The starting design is a helical minibinder of 79 residues that rests its second and third helices, with neighbouring loops, against an XRE family transcriptional regulator from the Terrabacteria group.

Target sequence: MVGDVEVDGERLRRLRRERALSQQGLKRIAGVAQSTISELESGKRSAKLRTVRILAEALGVEPKELMKQTRARSSQASRRGTAAEG

Starting binder: QNKADYERVINILEKMLPEAKEEGEGESIEDVFDTIQELIKNGKLSELTEAQIKDLFKDLSKKDIKKLIKKFKKLLAEQ

The two are predicted to dock like this:
């Protein structure tokens, strides 16, 4: 119970690529290990809230844009979740 | 337009070869290749400076840069 958040890895990857950054390029800006970036993009781990904020600042977005949009820690998918490309 | 973008990328990669490192930093050439293709397909590669494009490749080894040049040239020839 620690402030770890689920990251939308495909959105992180897309935002990084749109800014023409390799994973090493994002590491240089954010100070986040390349392996951490790779694992977050692949959905293999969660991240501390501080890490999400650092990545968001490096990408010029709000931290919320990097988080999975699971409204209810339990219930129903968002009504717009069906065609979300990933 | 896409042909010109691929030609520009190849030219930049070829300019980087003399200064390229023997060892890379573990950057995936597949991720870099896909990133370039997405930028070209979305019309965004032409908006990037040469320096920005070089940044995508700066962590690749000389061997990887040669592989990318071959991959882009093959793709261009199939156009």
């Amino acid at each position: 119970m620690v402030g770890d958040v689920e990251v939308d890895g495909e959105r992180l990857r897309r935002l990084r690529r749109e800014r023409a950054l390799s994973q090493q390029g994002l590491k240089r800006i954010a100070g986040v290990a390349q392996s951490t970036i790779s694992e977050l993009e692949s959905g293999k781990r969660s991240a501390k809230l501080r890490t999400v904020r650092i990545l968001a600042e490096a990408l010029g977005v709000e931290p919320k844009e990097l988080m999975k949009q699971t409204r209810a820690r339990s219930s129903q998918a968002s009504r717009r979740g069906t065609a979300a490309e990933g | 337009q896409n042909k010109a973008d691929y030609e520009r990328v190849i030219n930049i990669l070829e300019k980087m070869l003399p200064e390229a490192k023997e060892e890379g930093e573990g950057e995936s050439i597949e991720d870099v290749f896909d990133t370039i293709q997405e930028l070209i397909k979305n019309g965004k590669l032409s908006e990037l400076t040469e320096a920005q494009i070089k940044d995508l490749f700066k962590d690749l080894s000389k061997k990887d840069i040669k592989k990318l040049i071959k991959k882009f040239k093959k793709l261009l020839a199939e156009q």

The binder's second helix faces two target arginines: Asp31 forms salt bridges with Arg16 and Arg17, while Glu38 pairs with Arg17 and Thr35 hydrogen-bonds to it. Binder Leu39, Leu48 and Leu56 gather around Ala20 in a target loop. Further along, binder Glu25 and Glu27 hold the target's Ser22 to Gln24 stretch, and binder Lys58 and Asp59 meet target Arg28. All structures and effects here come from comparing predicted interfaces, not from measurement. Each candidate is built on the best design so far, called the reference, and judged against it.

Asp31 to Asn is predicted to be strongly affinity-reducing. The aspartate bridges target Arg16 and Arg17, and with asparagine the binder can no longer be placed reliably. Since the two side chains are nearly the same size, the negative charge is probably what matters, even with target Glu41 nearby.

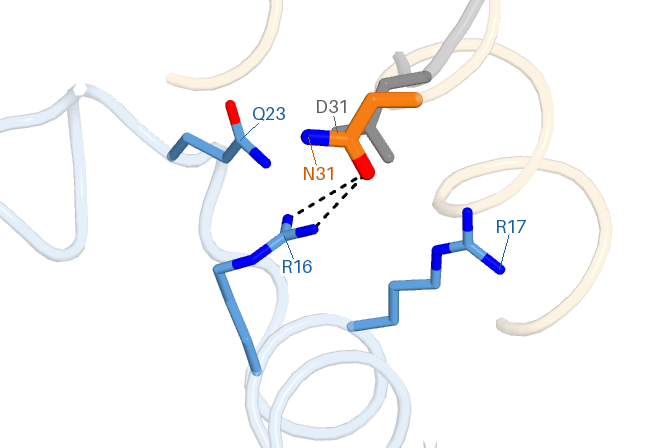
Binder Asp31 to Asn, with the old side chain in gray, the new one in orange, and target Arg16, Arg17 and Gln23 in blue. Throughout, dashed lines are the polar contacts of just the one model drawn; some don't hold up in repeat predictions, and the text doesn't count them.

Swapping Asp31 to Thr and Asp55 to Glu is expected to leave a much weaker binder. No dependable docking emerges. Binder Asp55 only grazes target Ser22 and Arg28, and glutamate keeps its charge, so suspicion falls on neutralizing position 31 again, although the two effects are not separated.

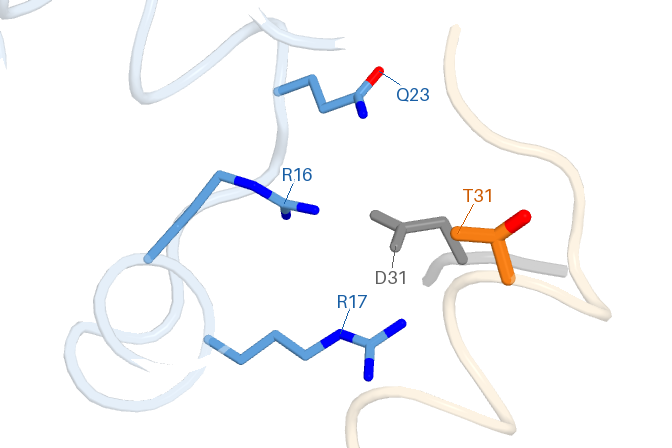
Binder Asp31 to Thr beside target Arg16, Arg17 and Gln23.

With Glu27 to Ser and Asp31 to Tyr, the candidate is modelled as a far poorer binder than the reference. Its position on the target becomes uncertain. Binder Glu27 normally hydrogen-bonds to target Ser22 and the backbone of Gln23 and Gln24. Serine is probably too short for that, and tyrosine offers the arginines no charge, so either could be responsible.

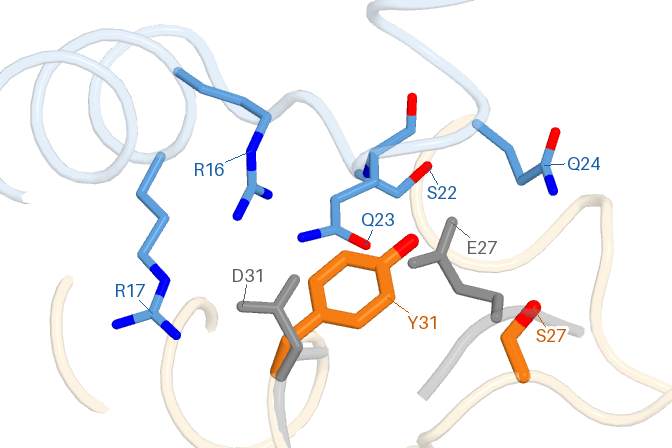
Binder Glu27 to Ser and Asp31 to Tyr, laid onto the reference pose, with target Arg16, Arg17, Ser22, Gln23 and Gln24.

As a result of changing Thr35 to Trp, predicted affinity falls sharply. Threonine lies against target Arg17 and hydrogen-bonds to it; tryptophan bonds to that residue's backbone and spreads onto Ala20 and Leu21. But the binder shifts. Its Asp55 gains target Ser22 and Arg28, while its Glu25 lets go of Gln24 and its Glu27 loses the bond to Ser22. Making room for the ring seems to cost more than the new contacts repay.

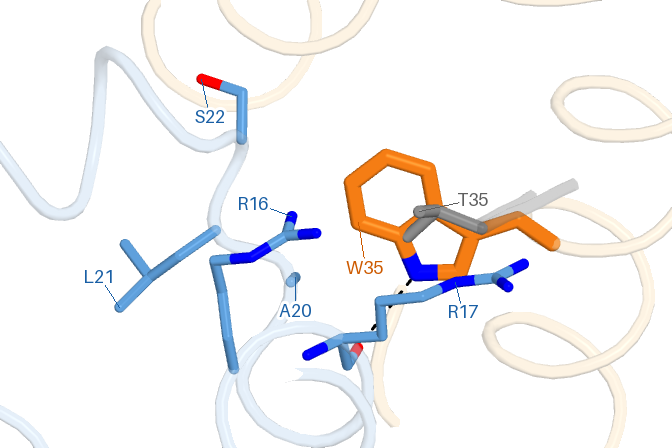
Binder Thr35 to Trp with target Arg16, Arg17, Ala20, Leu21 and Ser22.

Thr35 to Tyr comes out as strongly affinity-reducing in the prediction. In place of threonine's close fit against target Arg17, there is no trustworthy arrangement at all. Together with tryptophan, this suggests little room here for an aromatic ring.

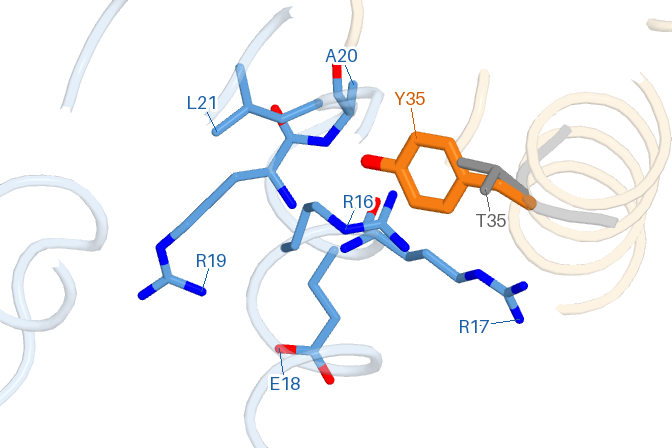
Binder Thr35 to Tyr, laid onto the reference pose, with target Arg16 through Leu21.

Changing Asp34 to Gln and Lys58 to Trp is predicted to weaken binding greatly. In the reference, binder Asp34 just reaches target Arg17, and binder Lys58 lies along target Arg28 despite their like charges. The candidate finds no settled placement. Lost charge near one arginine or added bulk near the other could explain it.

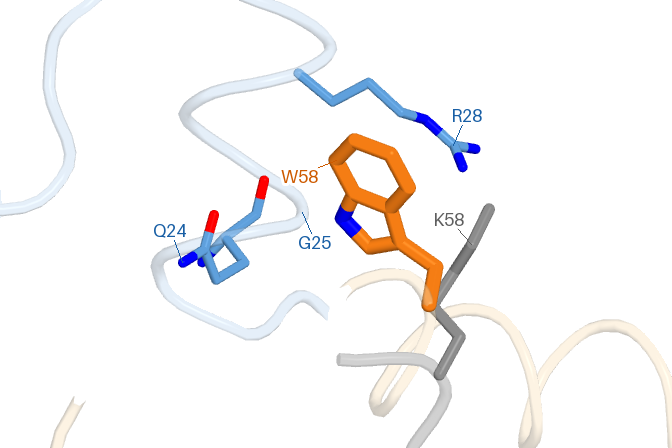
Binder Lys58 to Trp near target Gln24, Gly25 and Arg28.

Leu39 to Glu with Leu56 to Ala gives a binder computed to be far poorer than the reference. Both leucines touch target Ala20, and Leu56 also covers target Leu21 and Ser22. Without them the docking is unreliable, plausibly because the loop loses nonpolar cover, but neither substitution is isolated.

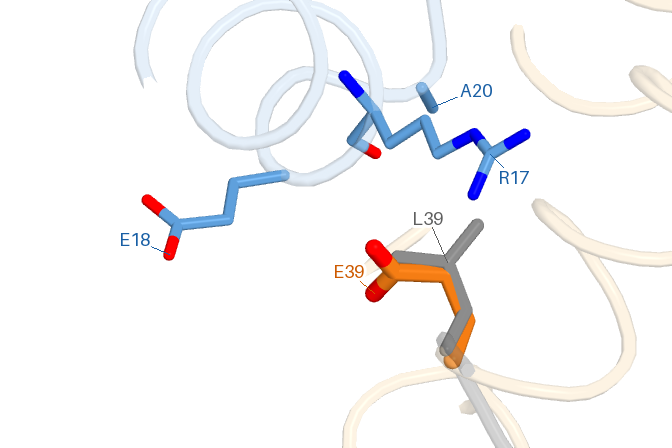
Binder Leu39 to Glu, laid onto the reference pose, with target Arg17, Glu18 and Ala20.

On changing Leu39 to Asn, predicted affinity increases. A nonpolar contact with target Ala20 gives way to a hydrogen bond with the backbone of target Arg17. That residue lies near the end of a helix, where backbone carbonyls are often available to a short amide. Elsewhere, binder Asp55 gains a salt bridge and a backbone hydrogen bond with target Arg28, while binder Thr35 loses its bond to Arg17 and binder Glu25 its packing against target Gln24. The trade appears worthwhile, and this candidate becomes the reference.

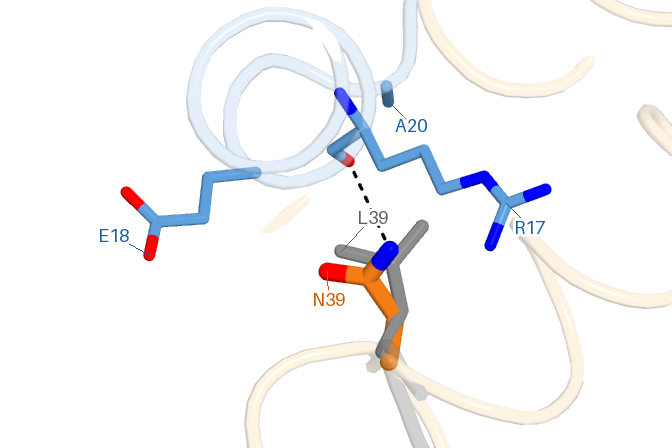
Binder Leu39 to Asn with target Arg17, Glu18 and Ala20.

Gln1 to Ser with Thr49 to Pro is predicted to be affinity-enhancing. Neither loop position makes a steady target contact before or after, but binder Gln52 gains a hydrogen bond to the backbone of target Arg19. Proline may steady the approach to the third helix, though the pair cannot be disentangled. Both substitutions join Asn39 in the new reference.

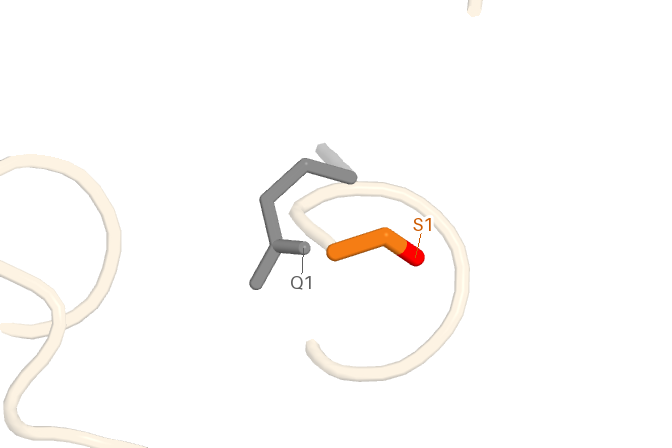
Binder Gln1 to Ser, with no target residue close enough to draw.

Swapping Leu76 to Ala is expected to leave a weaker binder. Neither side chain engages the target from this position in the fourth helix. Binder Asp31 is no longer close to target Glu41, but separating like charges hardly explains a loss. Perhaps the leucine supports the binder's own fold.

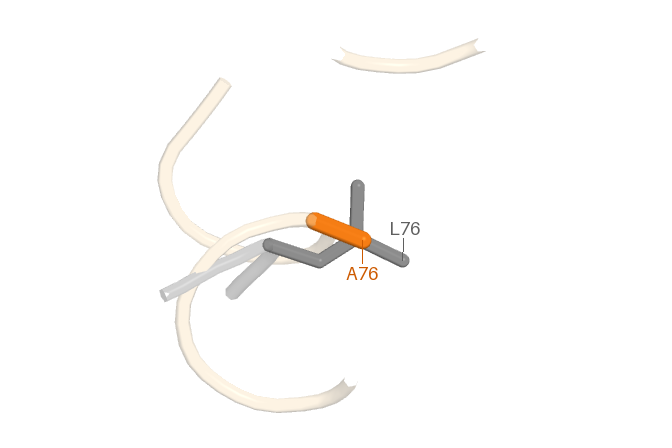
Binder Leu76 to Ala, with no target residue within drawing range.

With Thr35 to Lys and Asp59 to His, the binder is modelled as much poorer than the reference. Binder Thr35 sits against target Arg17 and Ala20, while binder Asp59 touches target Gln24 and pairs with Arg28. The candidate has no convincing bound position. Adding a positive charge and removing a negative one could each be costly on this arginine-rich surface.

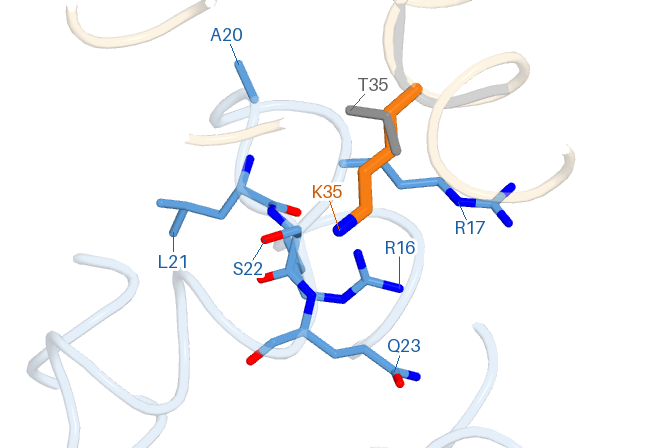
Binder Thr35 to Lys, laid onto the reference pose, with target Arg16, Arg17 and Ala20 through Gln23.

As a result of changing Lys58 to Tyr, computed affinity decreases. Tyrosine removes a positive charge beside target Arg28, but it only brushes the arginine that lysine lies against. That packing may be worth more than relief from the repulsion.

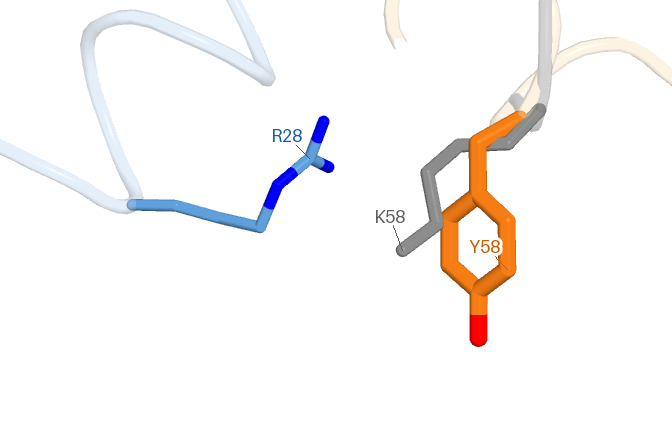
Binder Lys58 to Tyr beside target Arg28.

Thr35 to Ile with Ser46 to Ala is affinity-reducing in the prediction. Isoleucine keeps the contacts with target Arg17 and Ala20 and adds Ser22, while binder position 46 makes no lasting contact either way. Binder Asp31 again parts from target Glu41. These contacts do not account for the decline.

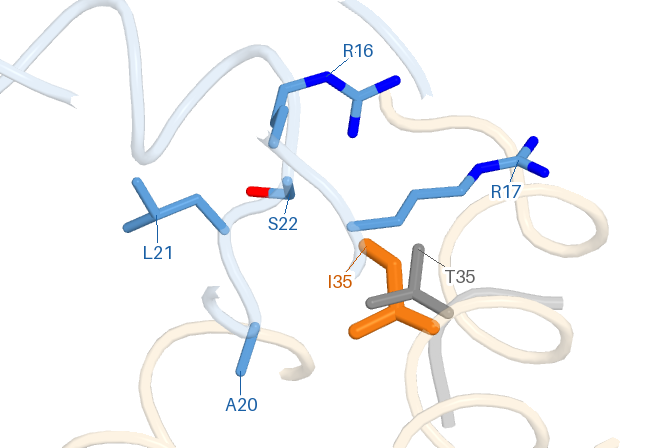
Binder Thr35 to Ile with target Arg16, Arg17, Ala20, Leu21 and Ser22.

Changing Leu48 to Asn is expected to weaken binding. From its binder loop, the leucine rests on target Ala20, whereas asparagine scarcely reaches Arg19 and Ala20. An alanine methyl group is presumably better served by a nonpolar partner here.

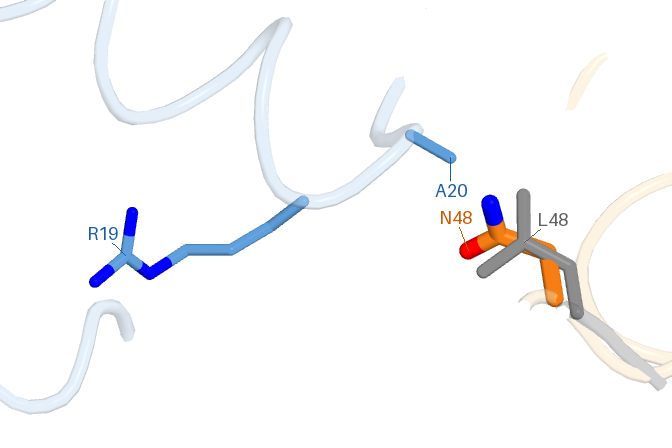
Binder Leu48 to Asn near target Arg19 and Ala20.

Glu7 to Gln with Thr35 to Ile gives a binder predicted to be poorer than the reference. Position 7, in the binder's first helix, has no steady target contact, and isoleucine touches target Arg17 and Ala20 just as threonine does. Binder Asp31 loses its proximity to target Glu41, which again offers no explanation.

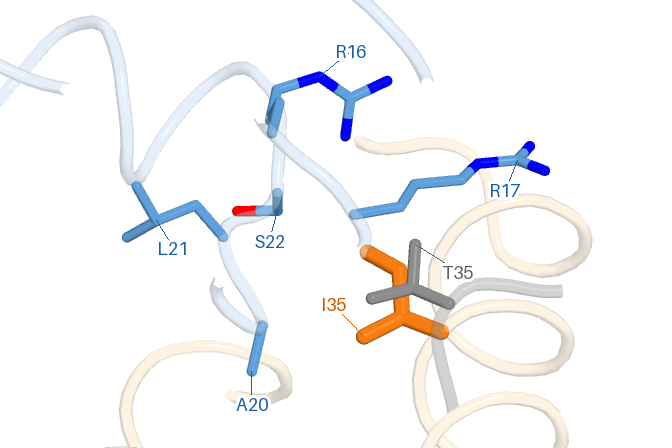
Binder Thr35 to Ile facing target Arg16, Arg17 and Ala20 through Ser22.

On changing Gln52 to Tyr, modelled affinity drops. Glutamine's hydrogen bond to the backbone of target Arg19 is replaced by a glancing contact with Ala20, and binder Asp55 loses its backbone hydrogen bond with target Arg28. The amide seems to help seat the third helix in a way the ring cannot.

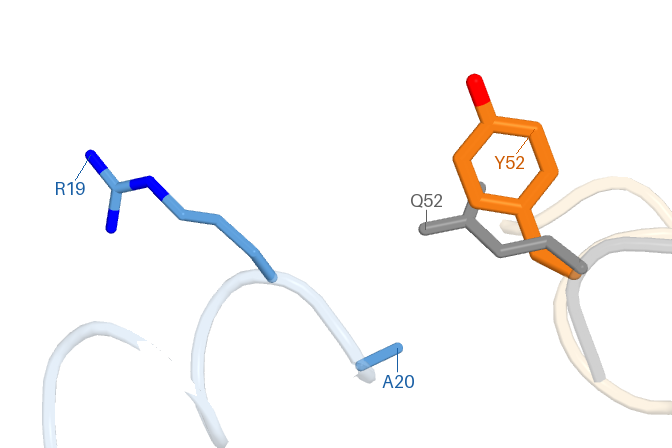
Binder Gln52 to Tyr with target Arg19 and Ala20.

Lys3 to Arg with Thr35 to Ile is computed to be affinity-reducing. Binder position 3 stays out of the interface, isoleucine retains target Arg17 and Ala20, and binder Asp31 again separates from target Glu41. Isoleucine has now lost ground alongside three different substitutions outside the interface, making it the probable cause, although it is not tested alone.

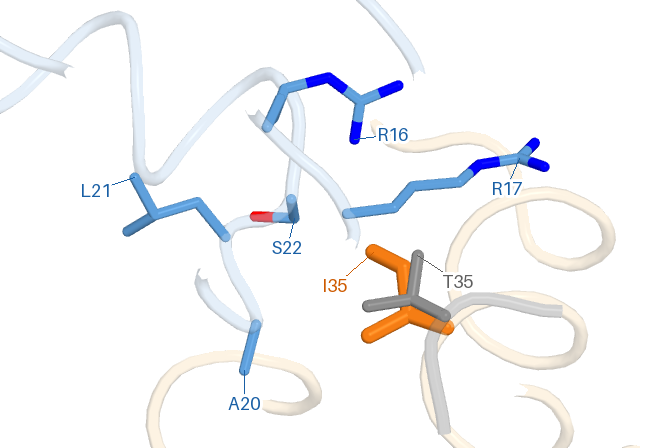
Binder Thr35 to Ile alongside target Arg16, Arg17, Ala20, Leu21 and Ser22.

Swapping Glu27 to Ile is predicted to leave a much weaker binder. Isoleucine still touches target Gln24, but its side chain cannot make glutamate's hydrogen bonds to Ser22 and the backbone of Gln23 and Gln24. Binder Glu25 also loses its backbone bond with Gln24. A target helix begins here, and the carboxylate probably caps its exposed backbone NH groups.

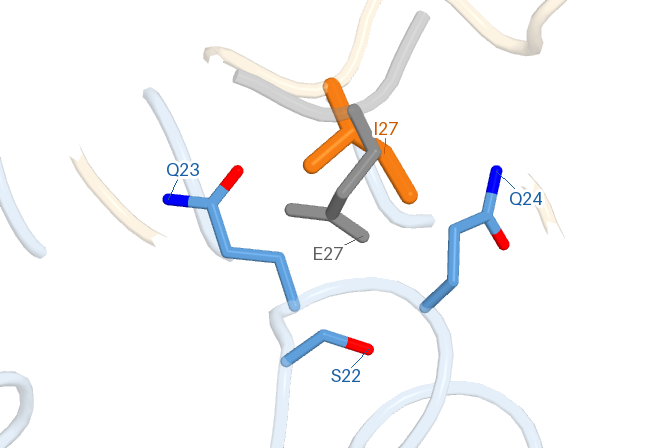
Binder Glu27 to Ile with target Ser22, Gln23 and Gln24.

The best design overall carries Gln1 to Ser, Leu39 to Asn and Thr49 to Pro. It is predicted to bind far better than the start, with a confidently modelled interface.

Final binder: SNKADYERVINILEKMLPEAKEEGEGESIEDVFDTIQENIKNGKLSELPEAQIKDLFKDLSKKDIKKLIKKFKKLLAEQ

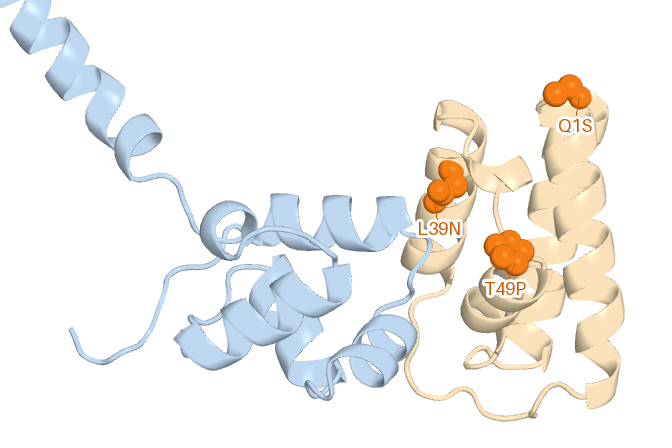
The whole final complex, with the target in pale blue, the binder in pale orange and the side chains that differ from the start as orange spheres.

Against this target, the predictions favor acidic side chains facing the arginines. Binder Asp31, between target Arg16 and Arg17, has the clearest support. In the final model, binder Asp34 and Glu38 also pair with Arg17, and binder Asp55 and Asp59 with target Arg28. The predictions also favor polar groups that reach the target's backbone: glutamate at binder position 27 for Gln23 and Gln24, asparagine at 39 for Arg17, and glutamine at 52 for Arg19. Around target Ala20 they favor nonpolar cover from binder Leu48 and probably Leu56, with a small, polar threonine at 35.

The binder changes to avoid are neutralizing Asp31, removing the hydrogen-bonding group of Glu27, enlarging Thr35, and putting tyrosine at 52 or 58. Positions away from the contact surface count too: the predictions prefer keeping Leu76 and carrying Ser1 and Pro49 together.